# Mutating a minibinder against VbsA

The target was the Vibrio response regulator VbsA, possibly a single domain of it.

Target sequence: MNKMNCLIFDDHPLVCVAIKSLLKEQGMTNEVFTATSAKSAFKTLKESNIELLILDVNLADCDGFDFYKRIKSHGYEGKVIFFSAETSQMYSQMAFRSGADGYVCKSENHDILKDAIEAVVKGYTFFKFKQVANEVREMPQLSSRESAVMKYLLQGKSNRDIASVLSISDKTVSTYKRRVLDKFNVKNIVELTRVAGT

Starting binder sequence: MSEKEKKRIIEIIKEVIEELGLDFKEENINKADPGIANFIKQEGDKLYLYTIIVRKDDDSDDDDDDAEYRLMIKKEKIN

Modelled complex:
């Protein structure tokens, strides 16, 4: 198996150092480069033969998905693993649809990133998948508090109005709102209305 | 592996192969490990072997409806 030249693009130098150490220990890479800015990352991609990119999503000077789209349009054909603090399965699906080879959350055990690198080097993709039970494809199971909050959200009430109606704090409303959005796998009320509105 | 988990893994495989343009057949599922499936697809004059691996990815109980799975797909030319 030929060892790959790797670029680690994360705007946190300690993350780059940690991943570089992991790659050296694993022994599946040849040269390991790091970048903490898009300018530096793009320069390295042009000047070195990079075959594996470990890419953060939330970068200080760009969005990692936009960066990936840009390097693909400029001819990058190597492997890409996103390594992101974002835990939502939606980001794993976005990475999959973008043509990336893998997605790993930073909150996961570091053995997961090692497994992802090994899988991707061997020609596998590496993504999370969440199976929704057949009975929940129409409506997620909500608690009574979550159902009440959703009802008022769909009526267009503000968090303050909902807090008043339910005799709870604005912060508690925000917590239930987040749980409702997560259960419907949507990012905002507009999307919630589209999947739950009838 | 529980019967419920096995059913979910097979359902995941069915969804994935539909996106890949593959037809589900029970013989494509590995008999010893239902989390592994192999499919052959002709694309033009090239013949590809797809290997699909599905593994439960968290510490959730077998009965957990919110269980997460890890999906690995390999496509390799065989002609």
């Amino acid at each position: 198996m030929n060892k790959m030249n790797c670029l680690i693009f994360d705007d946190h130098p300690l993350v780059c150092v940690a991943i570089k150490s992991l790659l050296k220990e694993q022994g599946m890479t040849n040269e390991v480069f790091t970048a903490t800015s898009a300018k530096s990352a793009f320069k390295t991609l042009k000047e070195s033969n990079i075959e594996l990119l470990i890419l953060d999503v939330n970068l200080a000077d760009c969005d990692g998905f936009d960066f990936y789209k840009r390097i693909k349009s400029h001819g990058y054909e190597g492997k890409v693993i996103f390594f992101s603090a974002e835990t939502s399965q939606m980001y794993s699906q976005m990475a999959f649809r973008s043509g990336a080879d893998g997605y790993v959350c930073k909150s996961e055990n570091h053995d997961i990133l090692k497994d992802a690198i090994e899988a991707v080097v061997k020609g596998y993709t590496f993504f999370k998948f969440k199976q929704v039970a057949n009975e929940v494809r129409e409506m997620p199971q909500l608690s009574s508090r979550e159902s009440a909050v959703m009802k008022y959200l769909l009526q267009g009430k503000s968090n303050r109005d909902i807090a008043s109606v339910l005799s709870i704090s604005d912060k508690t409303v925000s917590t239930y709102k987040r749980r409702v959005l997560d259960k419907f796998n949507v990012k905002n009320i507009v999307e919630l209305t589209r999947v739950a509105g009838t | 592996m529980s019967e419920k988990e096995k059913k979910r893994i097979i359902e995941i495989i069915k969804e994935v192969i539909e996106e890949l343009g593959l037809d589900f057949k029970e013989e494509n599922i590995n008999k010893a490990d239902p989390g592994i499936a192999n499919f052959i697809k002709q694309e033009g004059d090239k013949l590809y072997l797809y290997t699909i691996i599905v593994r439960k990815d968290d510490d959730s109980d077998d009965d957990d409806d919110d269980a997460e799975y890890r999906l690995m797909i390999k496509k390799e030319k065989i002609n």

All structures and binding effects here were predicted by computation, and none was measured experimentally.

## Trial 1: R to Q at position 70, L to G at 71, M to I at 72

In the binder's third strand, R70 formed a salt bridge with target E108, L71 paired backbones with target F127, and M72 lay against target Y124, T125 and F126. The variant showed far poorer predicted binding, so the starting design remained the parent. No reliable pose emerged; flexible glycine may have undermined the strand pairing.

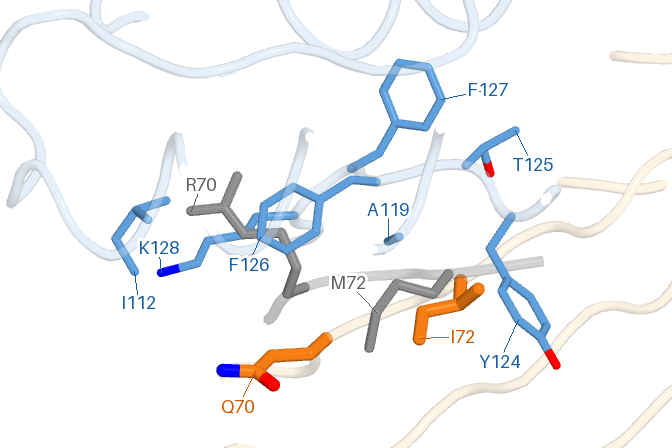
R to Q at position 70 and M to I at 72 near target Y124, F126 and K128, with old side chains gray, new ones orange and target residues blue. Throughout, dashed lines are the polar contacts of just the one model drawn; a bond that most other predictions lack is treated as absent in the text.

## Trial 2: R to N at position 8, E to R at 15, L to V at 71

In the binder's first helix, R8 grazed target Q131 and E15 touched target F129; binder L71 offered only backbone pairing. Against the parent, the variant won on predicted affinity and replaced it. N8 hydrogen-bonded to target Q131 and R15 to the target K130 backbone, while binder V71 and V16 both met target F129. Strand-favoring valine may have improved the fit, though no mutation was isolated.

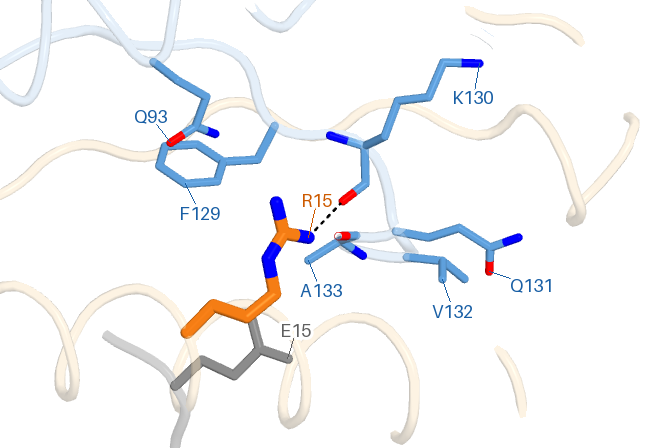
E to R at position 15 near target F129, K130 and Q131.

## Trial 3: N to F at position 8, I to F at 53, K to E at 74

N8 had bonded to target Q131, second-strand I53 touched target Y124, and third-strand K74 bonded to the target K122 backbone. For predicted binding, the combination was very harmful. The binder could not be placed confidently, perhaps because the rings crowded the interface or glutamate could not donate lysine's hydrogen bond.

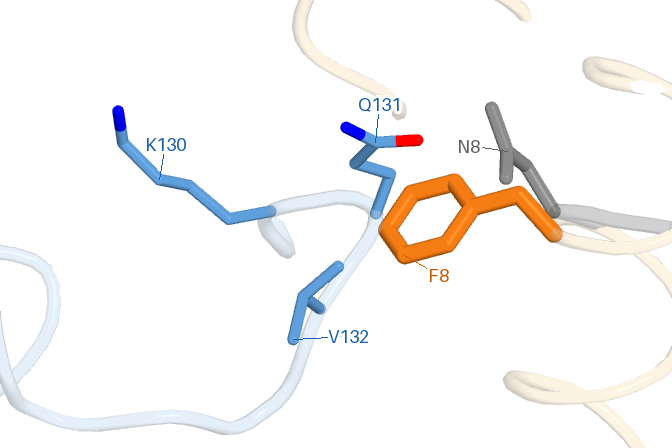
N to F at position 8, overlaid on the parent's pose, near target K130, Q131 and V132.

## Trial 4: R to Q at position 15

Binder R15 had bonded to the target K130 backbone. Predicted affinity was maintained, and the parent was kept. Q15 rested on target F129 instead, suggesting that the bond was replaceable.

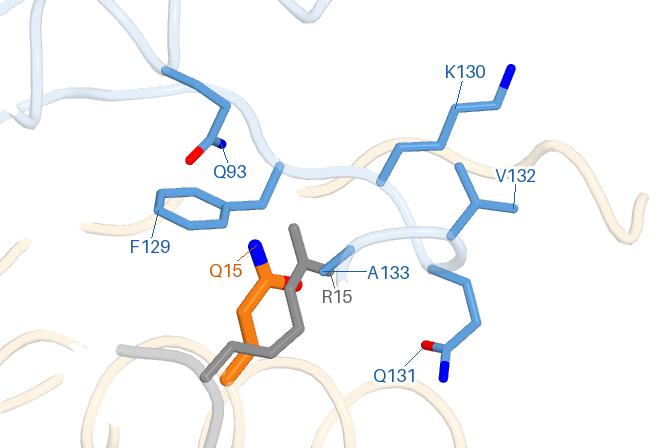
R to Q at position 15 near target F129 and K130.

## Trial 5: I to K at position 12, E to Y at 19, A to E at 67, M to V at 72

Binder I12 had touched target F129, E19 target F96 and R97, loop residue A67 the target Q131 backbone, and M72 target Y124 through F126. Modelled binding deteriorated sharply. No dependable pose remained; a charge beside F129 and removal of the salt bridge to R97 were plausible causes.

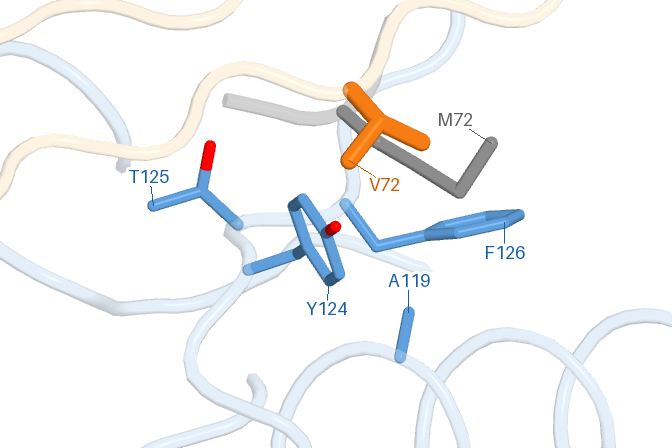
M to V at position 72 near target Y124, T125 and F126.

## Trial 6: I to N at position 12, T to R at 51, I to L at 73

Binder I12, T51 and I73 had rested on target F129, Y124 and F96, respectively. The variant showed poorer predicted binding. L73 preserved its contacts, but N12 and R51 only brushed the target, suggesting that these polar replacements covered the aromatic rings poorly.

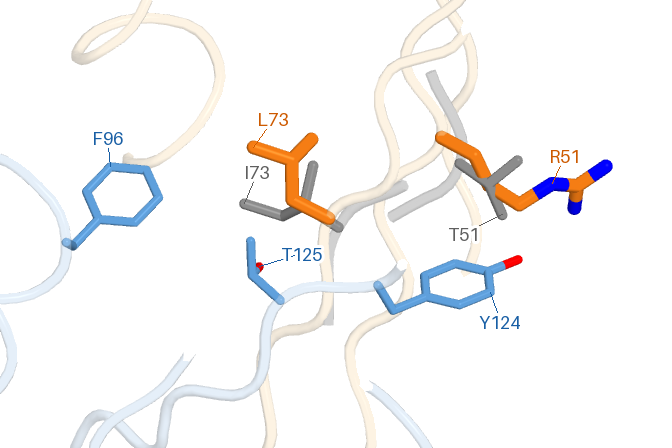
I to L at position 73 and T to R at 51 near target F96, Y124 and T125.

## Trial 7: D to S at position 65, E to W at 68, R to D at 70, K to L at 74

D65 had grazed target Q131, E68 and R70 formed salt bridges with target K128 and E108 respectively, and K74 bonded to target K122. Against the parent, the variant lost on predicted affinity. W68 spread over target T87, Q89 and K128 through K130, and D70 paired with target K128. These gains apparently did not repay the lost polar interactions.

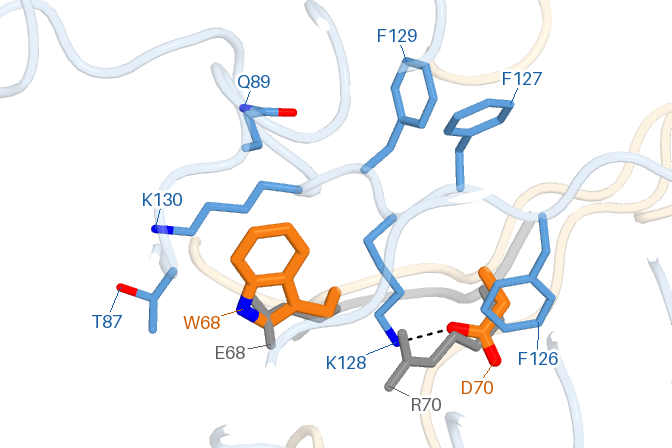
E to W at position 68 and R to D at 70 near target Q89, F126 and K128.

## Trial 8: E to D at position 19, D to N at 64, D to T at 66

E19 had reached target F96 and R97, while binder loop residues D64 and D66 skimmed target Q131. For computed binding, the mutations were harmful. D19 kept the salt bridge to R97 but lost F96, probably because aspartate is shorter. The loop mutations may also have contributed.

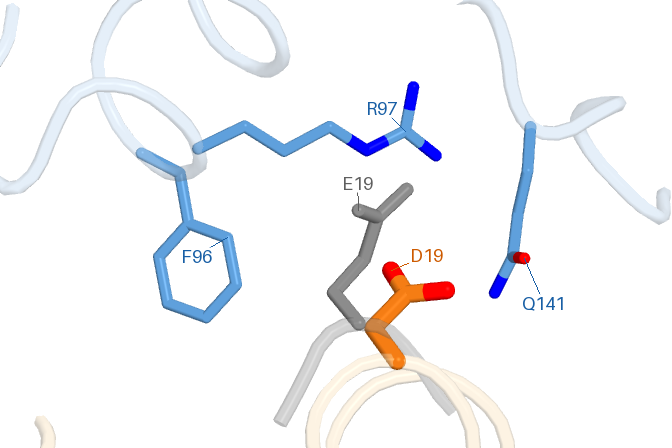
E to D at position 19 near target F96 and R97, with the parent overlaid on the new pose.

## Trial 9: R to F at position 70

Binder R70 had paired with target E108 and lain against target F126 and K128, close to that lysine's positive charge. Predicted affinity increased, and the variant became the parent. F70 gave up the salt bridge, kept the packing and added target I112. The site apparently preferred a hydrophobic ring, which also removed the charge repulsion.

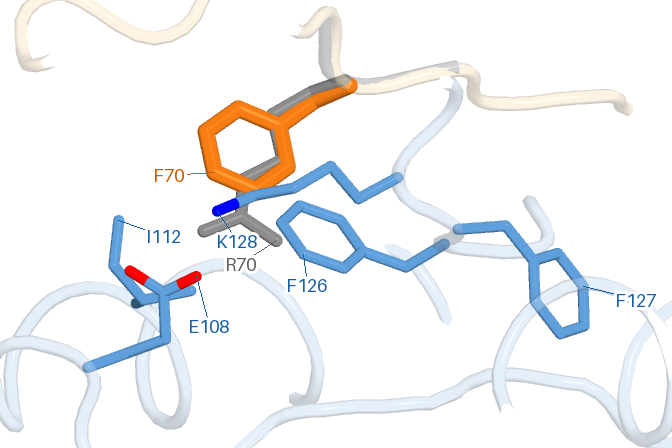
R to F at position 70 near target E108, I112, F126 and K128.

## Trial 10: I to F at position 73

Binder I73 had touched target F96 and bonded through its backbone to target T125. Modelled binding deteriorated. F73 retained both, but binder D66 lost its salt bridge to target K130 and M72 lost target A119. The ring may have shifted the fit; its own contacts did not explain the decline.

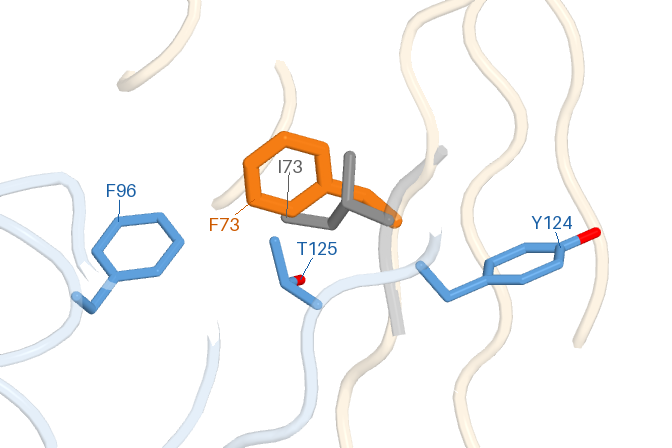
I to F at position 73 near target F96 and T125.

## Trial 11: E to A at position 11, D to P at 61, D to P at 64, D to N at 66

Of these binder residues, only D66 had a steady contact, its salt bridge to target K130. The variant showed better predicted binding and became the parent. The new residues made little or no contact, but binder I12 gained target K130 and Q131. Prolines may have stiffened the loop, or shedding negative charge may have helped; the effects were not separated.

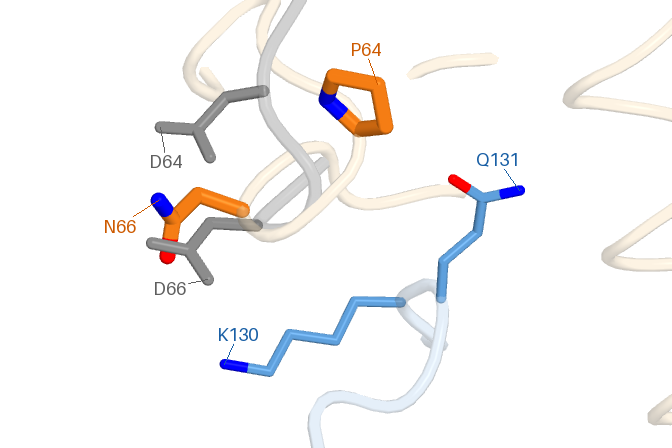
D to N at position 66 and D to P at 64 near target K130 and Q131.

## Trial 12: I to L at position 12, P to E at 64, F to V at 70, V to I at 71

I12 and V71 had shared target F129, P64 grazed target Q131, and F70 covered target I112, F126 and K128. Against the parent, the variant lost heavily on predicted affinity. I71 kept its contacts, but L12 held none steadily and V70 reached only F126. Reduced hydrophobic packing was the likely cost.

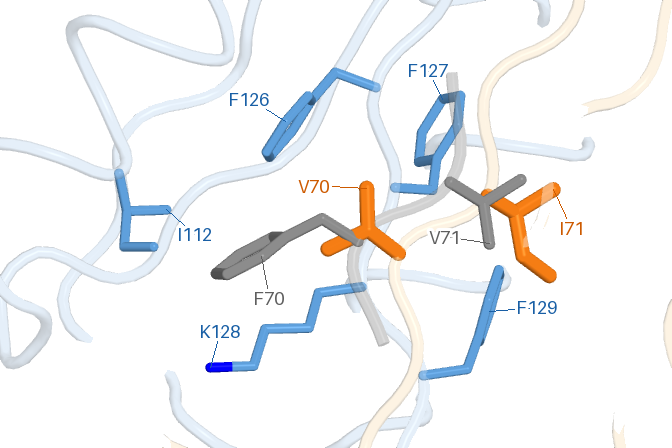
V to I at position 71 and F to V at 70 near target I112, F126 and F129.

## Trial 13: D to N at position 65, Y to A at 69, V to L at 71

D65 had skimmed target K130 and Q131, while Y69 and V71 paired backbones with target F129 and F127. For predicted binding, the set was very harmful. Both pairings survived and N65 met target A133, but binder I12, V16 and E19 lost target K130, F129 and F96, respectively. The altered strand may have supported the helix less well.

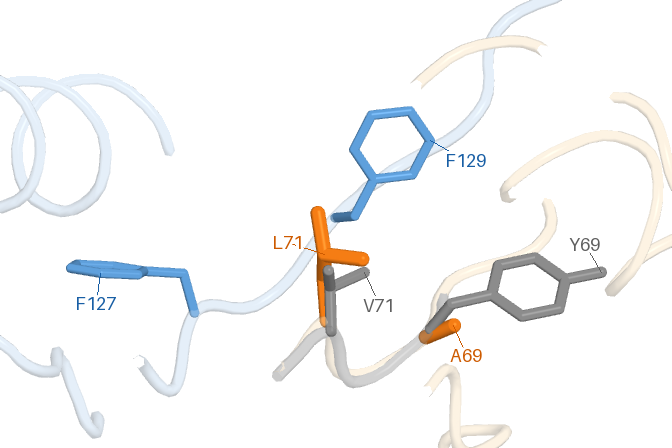
V to L at position 71 and Y to A at 69 near target F127 and F129.

## Trial 14: N to T at position 38, D to Q at 59, F to H at 70, V to L at 71

Binder N38 and D59 had no steady contacts; F70 covered target I112, F126 and K128, and V71 touched target F129. Predicted affinity decreased steeply from the parent's. Q59 reached target N109, but H70 kept only F126, and binder V16 left F129. Smaller, more polar histidine probably replaced phenylalanine poorly, though it was not tested alone.

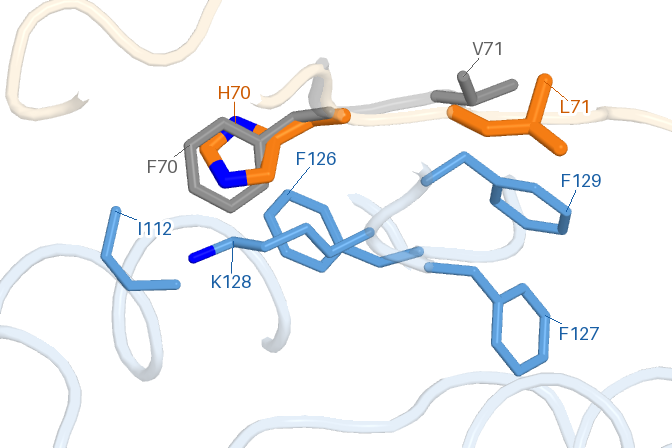
F to H at position 70 and V to L at 71 near target I112, F126 and F129.

## Trial 15: N to T at position 38

N38, in the binder's first strand, had no lasting contact with the target. Computed binding deteriorated. T38 made none either, while binder I12 lost target K130 and Q131. The effect seemed indirect, and its mechanism was unclear.

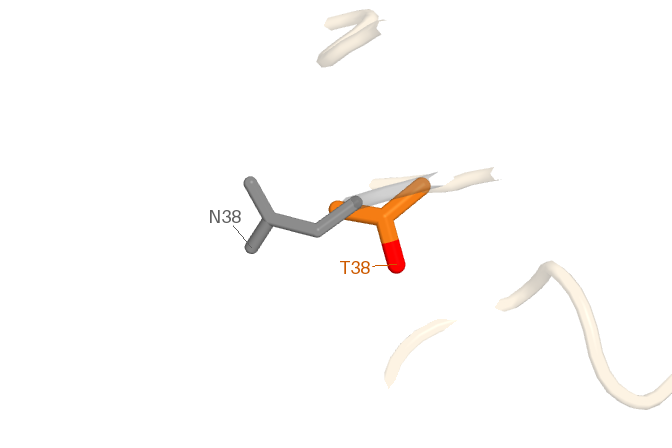
N to T at position 38, with no target residue near enough to draw.

## Trial 16: F to V at position 70

Binder F70 had spanned target I112, F126 and K128. The variant showed far poorer predicted binding. V70 touched only F126, suggesting that this position needed reach as well as hydrophobicity.

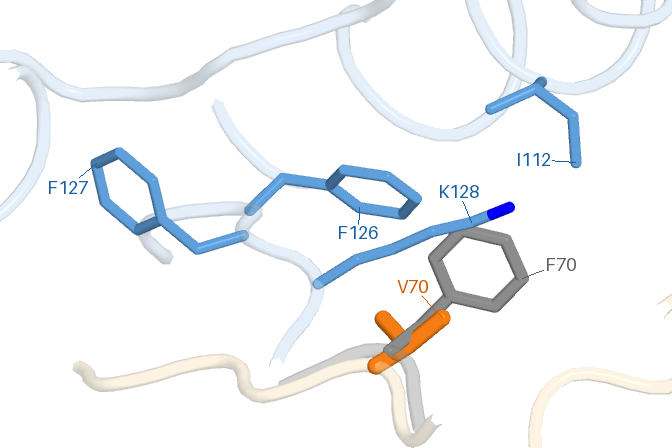
F to V at position 70 near target I112, F126 and K128.

## Trial 17: I to H at position 73

Binder I73 had contacted target F96 and T125. The variant tied with the parent on predicted affinity and was not carried forward. H73 added a hydrogen bond to T125, perhaps offsetting packing lost by binder I12, V16 and M72. Phenylalanine's ring could not have offered that bond.

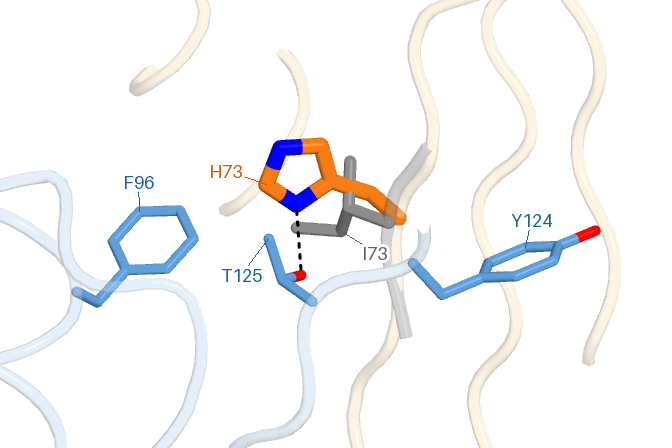
I to H at position 73 near target F96 and T125.

## Trial 18: V to I at position 16, Y to I at 69, F to Y at 70, K to V at 74

V16 and Y69 had engaged target F129, F70 the patch around target F126, and K74 target K122 through Y124. For predicted binding, the combination was severely harmful. No trustworthy pose emerged, so contacts could not identify the cause.

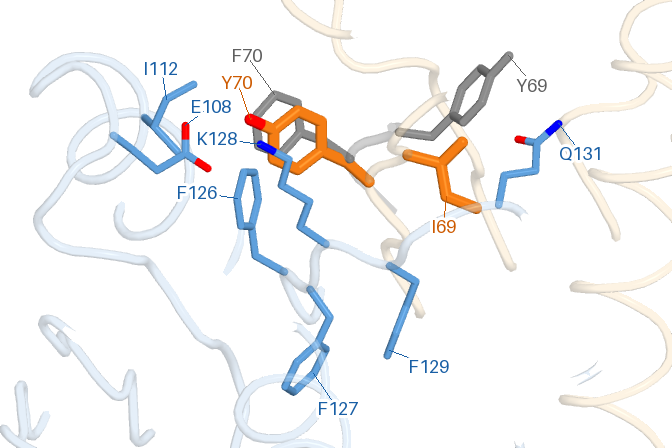
F to Y at position 70 and Y to I at 69 near target I112, F126 and F129.

## The final design and what VbsA wants

The best design came from trial 11 and also carried the mutations of trials 2 and 9. Its modelled interface was confident, and its predicted binding was far better than the starting design's.

Final sequence: MSEKEKKNIIAIIKRVIEELGLDFKEENINKADPGIANFIKQEGDKLYLYTIIVRKDDDSPDDPDNAEYFVMIKKEKIN

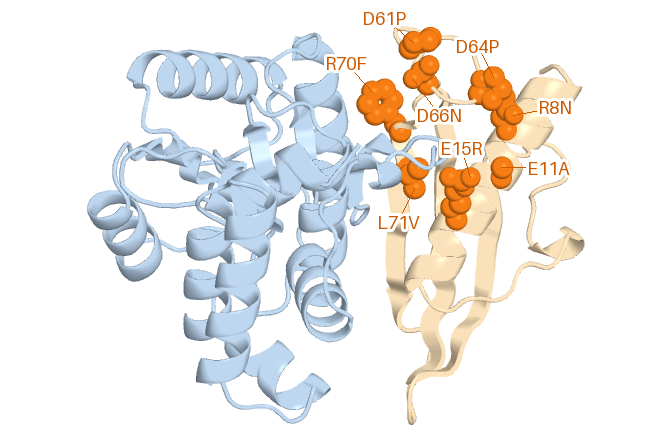
The final complex, with the target pale blue, the binder pale orange and mutated side chains as orange spheres.

The predictions favored a binder strand whose positions 69, 71 and 73 paired backbones with target F129, F127 and T125. The clearest side-chain preference was phenylalanine at 70, spanning target I112, F126 and K128. Isoleucine or histidine suited position 73, and arginine or glutamine suited 15.

On the weaker evidence of combined mutations, they favored hydrophobic I12, V16 and V71 around target F129, and T51, I53 and M72 against target Y124. They also favored keeping Y69, a long acidic E19 for target F96 and R97, acidic E68 for target K128, and K74 as a donor to the target K122 backbone.

The predictions disfavored valine at 70, phenylalanine at 73 and threonine at 38, each on its own. Polar residues at 12, histidine at 70, and a change from valine to a larger residue at 71 appeared only in losing combinations, making them more tentative things to avoid.